# A nanobody against a Eurybiavirus DUF7294 protein

The starting design was a 116-residue nanobody set against a largely helical face of a DUF7294 domain-containing protein from Eurybiavirus. Nothing was tested at the bench: all structures and binding effects here are model predictions.

Target, possibly one domain of the protein: MLSLYNVLSILLMFYDEQETLEKVIVDIPSRTFTIVSDKGDTKKISCNPDQFMRVLEVVREMVPVTDVSYV

Starting nanobody: QVQLQESGGGLVQAGGSLRLSCVASGRTVSDLISVWFRQAPGKERKFVAAIQDTRTRYAESVKGRFTISRDNAKNTVHLQMNSLKPEDTAVYYCHSADRYTDGEYWGKGTQVTVSS

Here is the predicted structure of the unmutated complex.
């Protein structure tokens, strides 16, 4: 289970200063987020139901809507 | 126990500037990810800017106008707001997530009002 700090760290600076977040893919049934960088790297976050809602709120608040997709 | 206190809000005319401060106690700001959110009346809370170490991120609506920074000596995070617009009117909240715990912390907010 990831802490809020770790979720924010991934969303803010995904990997390093030369690599930025390109999109977030939200899979509601499985409660997972796939975070894709402009270099093609990915990170997955798997959540329980309560954590999923909090992380989704953070994603929707911090990531431009054009960079979020749902599967 | 971590506490956050915002200051620096106020009334300013469009085109003006304000500098918000968020003073942390109970934890050093270097151990936090700090985020500014804002909430206009009747609207959802929206992300403004965030800082982790030297890394910063901004909402598209504020890029080029706002700058987030950190002053470790004063244990304070700042939001420098330039070229203010009436649509920037909101209560601005300081938020932090702690490196070592699952804790998240919120300030009480500071009102920013931009008149045309």
């Amino acid at each position: 289970m990831l802490s809020l700090y770790n979720v924010l760290s991934i969303l803010l600076m995904f990997y390093d200063e030369q690599e930025t977040l390109e999109k977030v893919i939200v899979d509601i049934p499985s409660r997972t987020f796939t975070i894709v960088s402009d270099k093609g790297d990915t990170k997955k976050i798997s959540c329980n139901p309560d954590q999923f809602m909090r992380v989704l709120e953070v994603v929707r608040e911090m990531v431009p809507v054009t960079d979020v997709s749902y599967v | 126990q971590v506490q956050l206190q915002e200051s620096g809000g106020g009334l300013v005319q469009a085109g003006g500037s304000l500098r918000l401060s968020c003073v942390a106690s109970g934890r050093t700001v270097s151990d936090l990810i700090s985020v500014w959110f804002r909430q206009a009346p009747g609207k959802e809370r929206k992300f403004v800017a965030a800082i982790q170490d030297t890394r910063t991120r901004y909402a598209e609506s504020v890029k080029g106008r706002f700058t987030i920074s950190r002053d470790n000596a004063k244990n304070t995070v700042h939001l420098q707001m330039n070229s203010l617009k009436p649509e920037d009117t909101a209560v601005y909240y300081c938020h932090s997530a702690d490196r070592y715990t699952d804790g998240e912390y919120w300030g009480k907010g500071t009102q920013v009002t931009v008149s045309s």

Residues are numbered sequentially along each chain, not by an antibody scheme. The binder's three CDR loops covered the target helix bearing Leu4, Tyr5, Leu8, Ser9 and Leu12. Binder framework residues Phe37, Arg45 and Phe47 met a second helix around target Glu57, Glu61 and Met62. Each mutant was built on and compared with the template, meaning the best design up to that point.

## CDR2 and neighboring loops

The first mutant changed Ala50 to Ile and Gln52 to Tyr. Ala50 had rested on target Leu12, while Gln52 hydrogen-bonded to target Tyr5 and Ser9. Relative to the template, the pair was predicted to strongly disfavor complex formation. No reliable pose emerged. Crowding or lost hydrogen bonds could have been responsible, and the substitutions could not be judged separately.

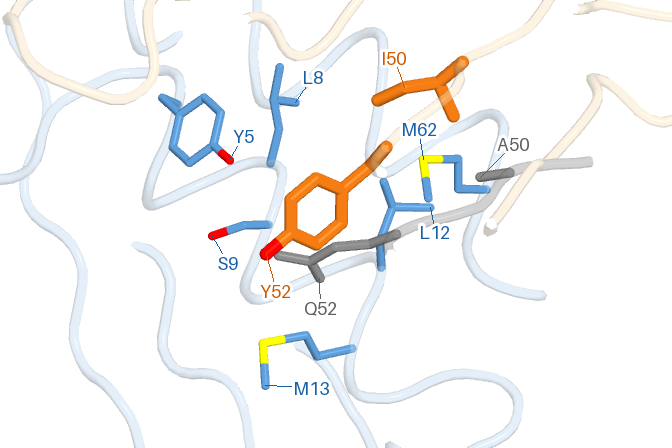
Ala50 to Ile and Gln52 to Tyr near target Tyr5, Ser9 and Leu12, with old side chains gray, new ones orange and target residues blue. Throughout, dashed lines are the polar contacts of just the one model drawn; the text follows the consensus of the predictions, so the two can differ.

The next mutant took Gln52 to Trp and Arg55, which lay against target Met13 and Asp16, to Tyr. According to the structural model, binding decreased. The pose was again uncertain. Both mutants had replaced a slender polar glutamine with a ring, suggesting, without isolating, a role for its hydrogen bonds.

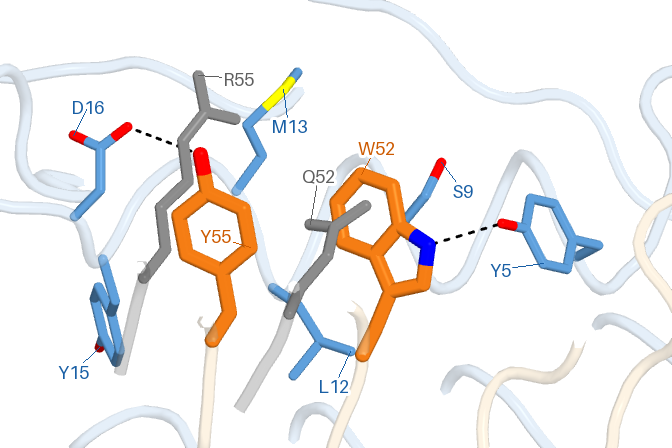
Gln52 to Trp and Arg55 to Tyr, with target Tyr5, Ser9, Met13 and Asp16.

Arg57 to Leu was paired with Ala97 to Leu in CDR3. The arginine had touched target Leu12, and the alanine target Leu4 and Tyr5. All told, this mutant was predicted to bind more weakly. Leu97 additionally reached target Leu8, but Leu57 moved to target Tyr15. Binder Arg55 picked up target Leu12 as Ala50 lost it, so the packing seemed to have been rearranged more than improved.

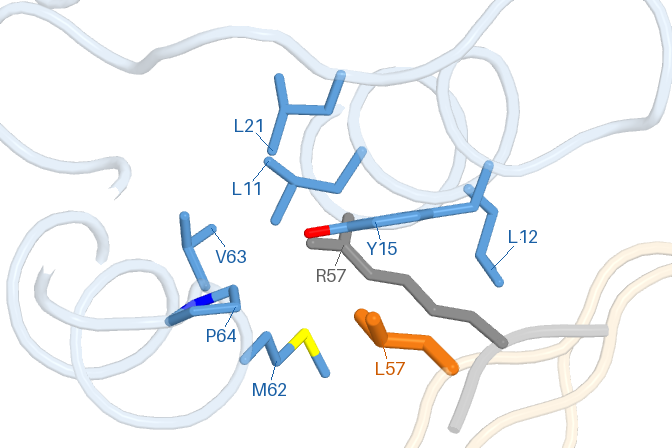
Arg57 to Leu, with target Leu12, Tyr15 and Met62.

Arg57 to Leu was then made alone, again replacing a side chain that lay on target Leu12. With this substitution, affinity was expected to fall. Leu57 met target Tyr15 and Met62, and Arg55 again replaced Ala50 on target Leu12. Leucine at 57 was therefore enough for a predicted loss, perhaps because it left Leu12 less well covered.

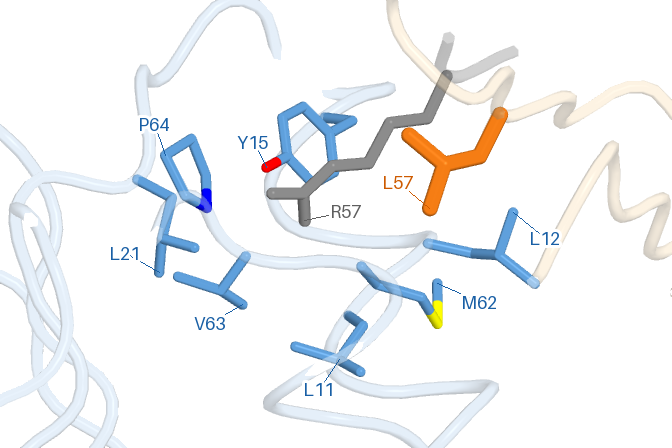
Arg57 to Leu as a single substitution, beside target Leu12, Tyr15 and Met62.

Tyr58, which had no lasting contact with the target, was changed to Val. When this was introduced into the template, predicted binding improved. Val58 made no steady contact either. However, binder Glu44 gained a salt bridge to target Arg60, Lys46 a hydrogen bond to that residue's backbone, and Phe47 a backbone-to-backbone hydrogen bond with target Glu61, while Ile33 lost target Leu12. The effect was presumably indirect, perhaps a reseating of the framework. Val58 was carried forward.

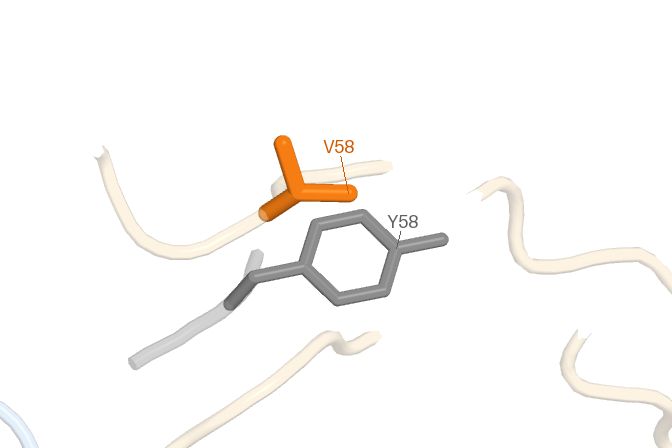
Tyr58 to Val, with no target residue close enough to draw.

## CDR1 and the helical face

Val35, which only grazed target Leu8 and Met62, was changed to Phe. Predicted affinity after this substitution was sharply reduced. The ring settled on target Leu8, but binder Ile33 lost target Ser9, and both links to target Arg60 disappeared. In this background, the added bulk apparently shifted the binder.

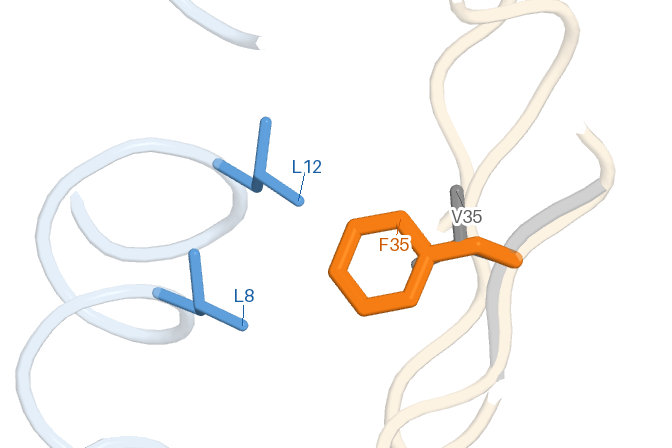
Val35 to Phe near target Leu8 and Leu12, with the old binder laid onto the new pose.

Leu32 to Ile was combined with Arg99 to Asp. Leu32 had brushed target Tyr5, and Arg99 had leaned on it. Relative to the template, the modelled complex was strongly disfavored. Asp99 still touched Tyr5, Ile32 had no steady partner, and the framework's hydrogen bonds to the backbone of target Arg60 and Glu61 were lost. A short carboxylate may suit an aromatic ring less than arginine does, though neither substitution was tried alone.

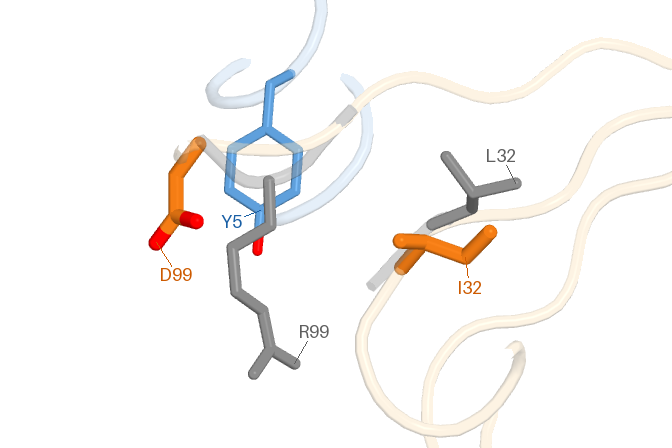
Leu32 to Ile and Arg99 to Asp, beside target Tyr5.

Val35 to Phe was next paired with Arg57 to Tyr. Val35 still only skimmed target Leu8 and Met62, while Arg57 lay on target Leu12 and hydrogen-bonded to the backbone of target Leu12 and Glu19. According to the structural model, binding increased. Phe35 now spanned target Leu8, Leu12 and Met62, and Tyr57 covered target Leu12, Tyr15 and Asp16. Binder Phe47 gained target Tyr15, while Ala97 lost target Leu4.

Since Phe35 alone had fared poorly, Tyr57 may have allowed a pose in which that ring fitted between the helices. Tyr57 was not tried without Phe35, and both entered the template.

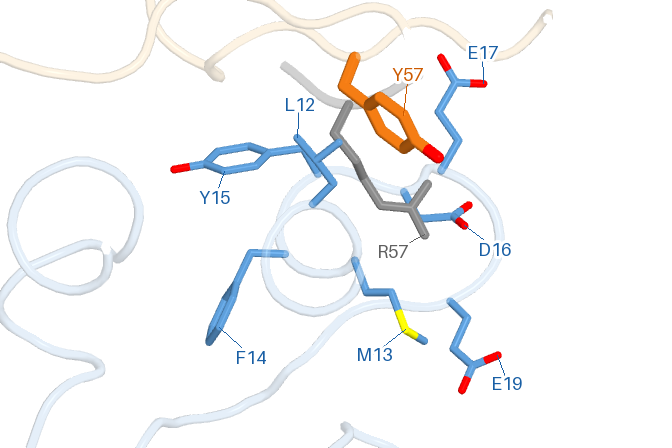
Arg57 to Tyr, with target Leu12, Tyr15, Asp16 and Glu19.

## The hydrophobic patch and its rim

Tyr57 to Phe was combined with Ala97 to Leu. Tyr57 had covered target Leu12, Tyr15 and Asp16, and Ala97 had touched target Tyr5. All told, the mutant was predicted to bind far more weakly. Leu97 reached target Leu4, Tyr5 and Leu8, and Phe57 lay on target Tyr15 and Met62. Despite gains elsewhere, binder Phe35 lost all three hydrophobic partners. Either the missing hydroxyl or competition from Leu97 for target Leu8 might have dislodged it.

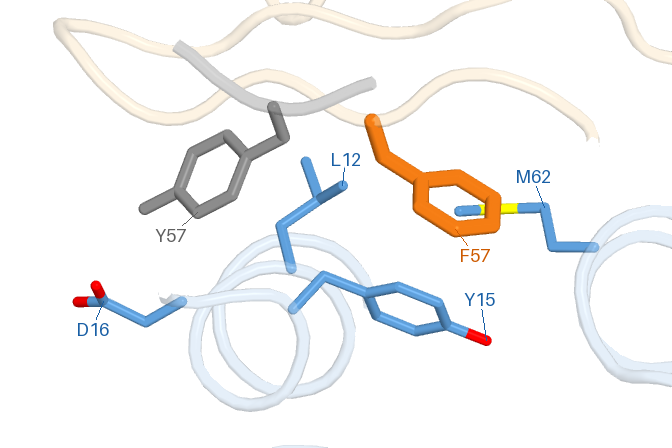
Tyr57 to Phe, with target Leu12, Tyr15, Asp16 and Met62.

Leu32 to His came with Ala59 to Glu. The old residues had made only glancing contact with target Tyr5 and Tyr15, respectively. With this pair, affinity was expected to rise. His32 remained marginal, while Glu59 rested against target Tyr15. Binder Ala97 left target Tyr5, and Arg99 lost a hydrogen bond to it. The longer side chain at 59 may have helped, but the contacts did not clearly explain the gain. Both substitutions were kept.

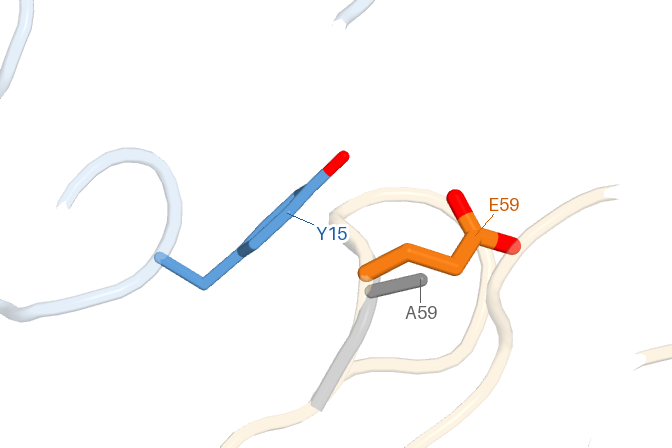
Ala59 to Glu, beside target Tyr15.

Asp98, at the fringe of target Tyr5, was changed to Gln. When this was introduced, predicted binding declined. Gln98 was equally peripheral. Binder Ile33 traded target Leu8 for Leu12, Phe37 lost target Met62, and Lys46 gained target Glu61. Local contacts offered no explanation, though the aspartate may have helped shape CDR3.

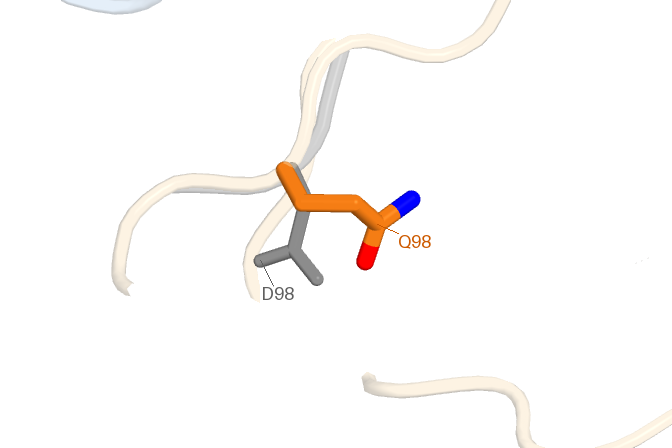
Asp98 to Gln, with no target residue near enough to be shown.

Phe35 to Tyr was paired with Arg99 to His. Phe35 had sat among target Leu8, Leu12 and Met62, and Arg99 against target Tyr5. Predicted affinity was greatly reduced, and the model found no dependable pose. Burying a hydroxyl among nonpolar side chains is generally costly, but His99 could also have contributed.

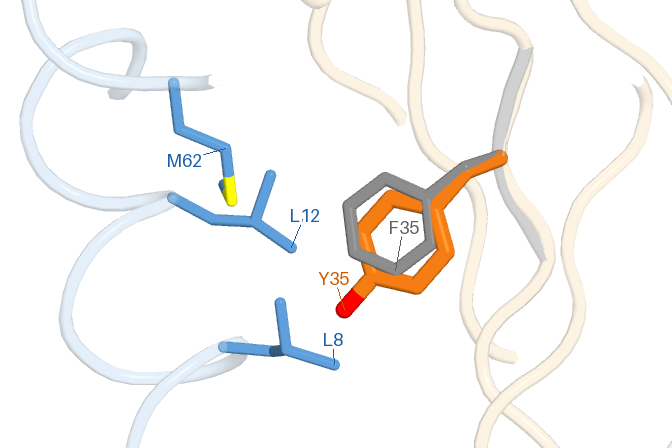
Phe35 to Tyr near target Leu8, Leu12 and Met62, with the mutant laid onto the earlier design's pose.

Tyr57, lying across target Leu12, Tyr15 and Asp16, was changed to Lys. Relative to the template, this seemed to strongly disfavor the modelled complex. Lys57 kept target Leu12 but otherwise turned to target Phe14, which binder Gln52 and Arg55 also engaged. Binder Phe47 lost target Tyr15, and salt bridges from Arg55 to target Asp16 and from Lys63 to target Glu17 broke. A thin, flexible chain probably could not support this target loop as the tyrosine had.

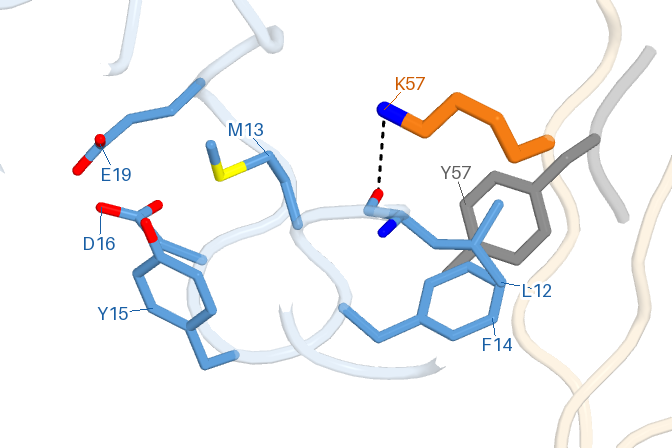
Tyr57 to Lys, with target Leu12, Phe14, Tyr15 and Asp16.

Glu59, resting on target Tyr15, was changed to Arg. According to the structural model, binding was essentially unaffected. Arg59 only brushed Tyr15. Tolerance of a charge reversal suggested that neither the negative charge nor that contact was critical.

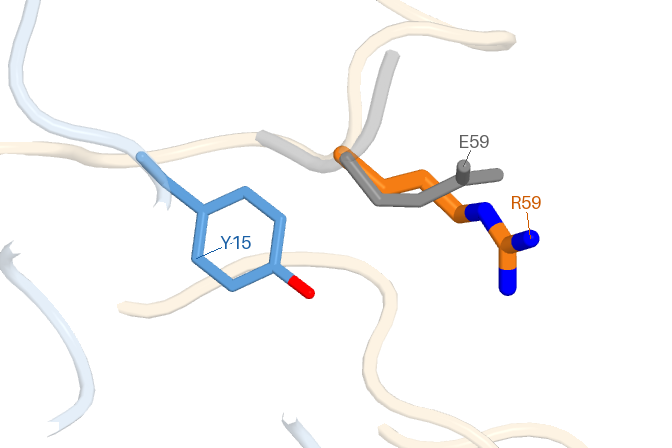
Glu59 to Arg, beside target Tyr15.

## Around target Tyr5

Ile33 to Arg was combined with Asp102 to Gly. Ile33 had fitted against target Tyr5, Leu8 and Ser9, whereas Asp102 lay at the edge of target Ser3 and Leu4. All told, the mutant was predicted to bind much more weakly, with no trustworthy pose. A long, charged side chain might suit that snug site poorly, and glycine might also have loosened CDR3.

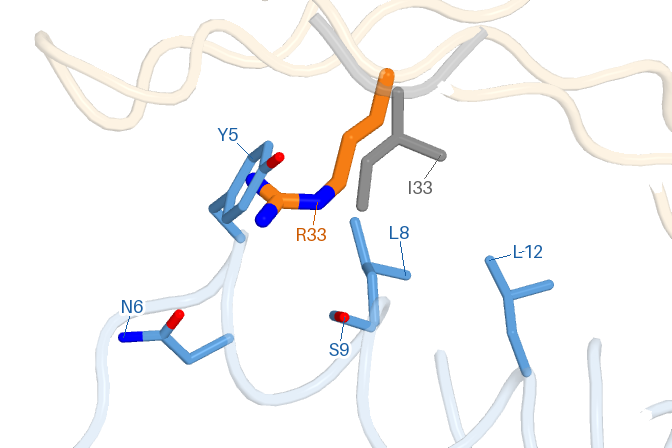
Ile33 to Arg near target Tyr5, Leu8 and Ser9, with the mutant laid onto the earlier design's pose.

Ile33 to Tyr was paired with Arg99 to Ser, replacing two residues that touched target Tyr5. With these substitutions, affinity was expected to fall steeply. The model could not place the binder with confidence. Tyrosine may have crowded the helix, and serine may have been too short to cover Tyr5.

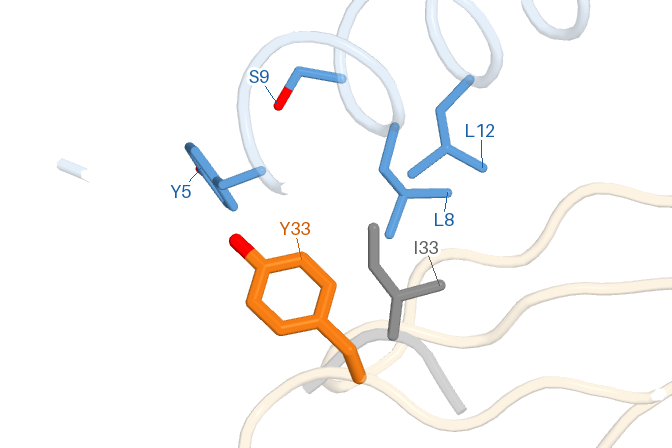
Ile33 to Tyr, with target Tyr5, Leu8, Ser9 and Leu12.

## The whole interface

The best design carried His32, Phe35, Tyr57, Val58 and Glu59. It had a confidently modelled interface and was predicted to bind far better than the starting nanobody.

Final nanobody: QVQLQESGGGLVQAGGSLRLSCVASGRTVSDHISFWFRQAPGKERKFVAAIQDTRTYVEESVKGRFTISRDNAKNTVHLQMNSLKPEDTAVYYCHSADRYTDGEYWGKGTQVTVSS

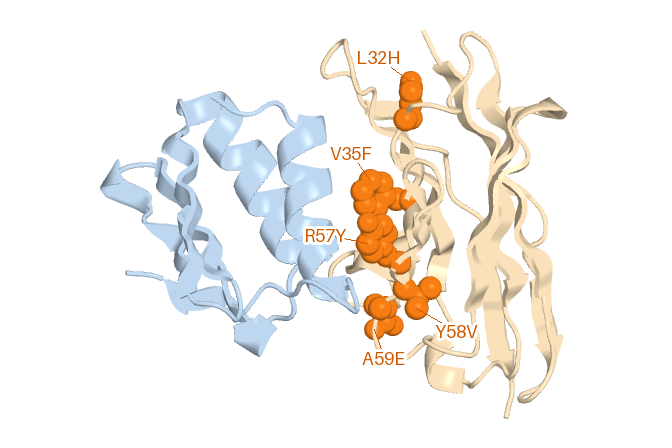
The whole final complex, with the target pale blue, the binder pale orange and side chains that differ from the start as orange spheres.

The predictions favored aromatic cover over target Leu8, Leu12, Tyr15 and Met62, supplied by binder Phe35, Tyr57, Phe37 and Phe47. Phe35 was favored only alongside Tyr57. On the helix bearing target Tyr5, the preferred set was compact, nonpolar Ile33, small Ala50 and Ala97, hydrogen-bonding Gln52 and long Arg99, although these were only ever replaced in double mutants.

Complementary charges ringed the modelled patch. Binder Glu44 paired with target Arg60, Arg45 with target Glu57 and Glu61, Arg55 with target Asp16, Lys63 with target Glu17, and Glu104 with target Arg54. Away from direct contact, valine was preferred to tyrosine at binder position 58, while position 59 accepted either charge.

The predictions argued against leucine or lysine at 57, glutamine at 98, and phenylalanine at 35 while Arg57 remained. With less certainty, they also discouraged bulkier side chains at 33, 50, 52 and 97, a hydroxyl on the ring at 35, and replacing Arg99.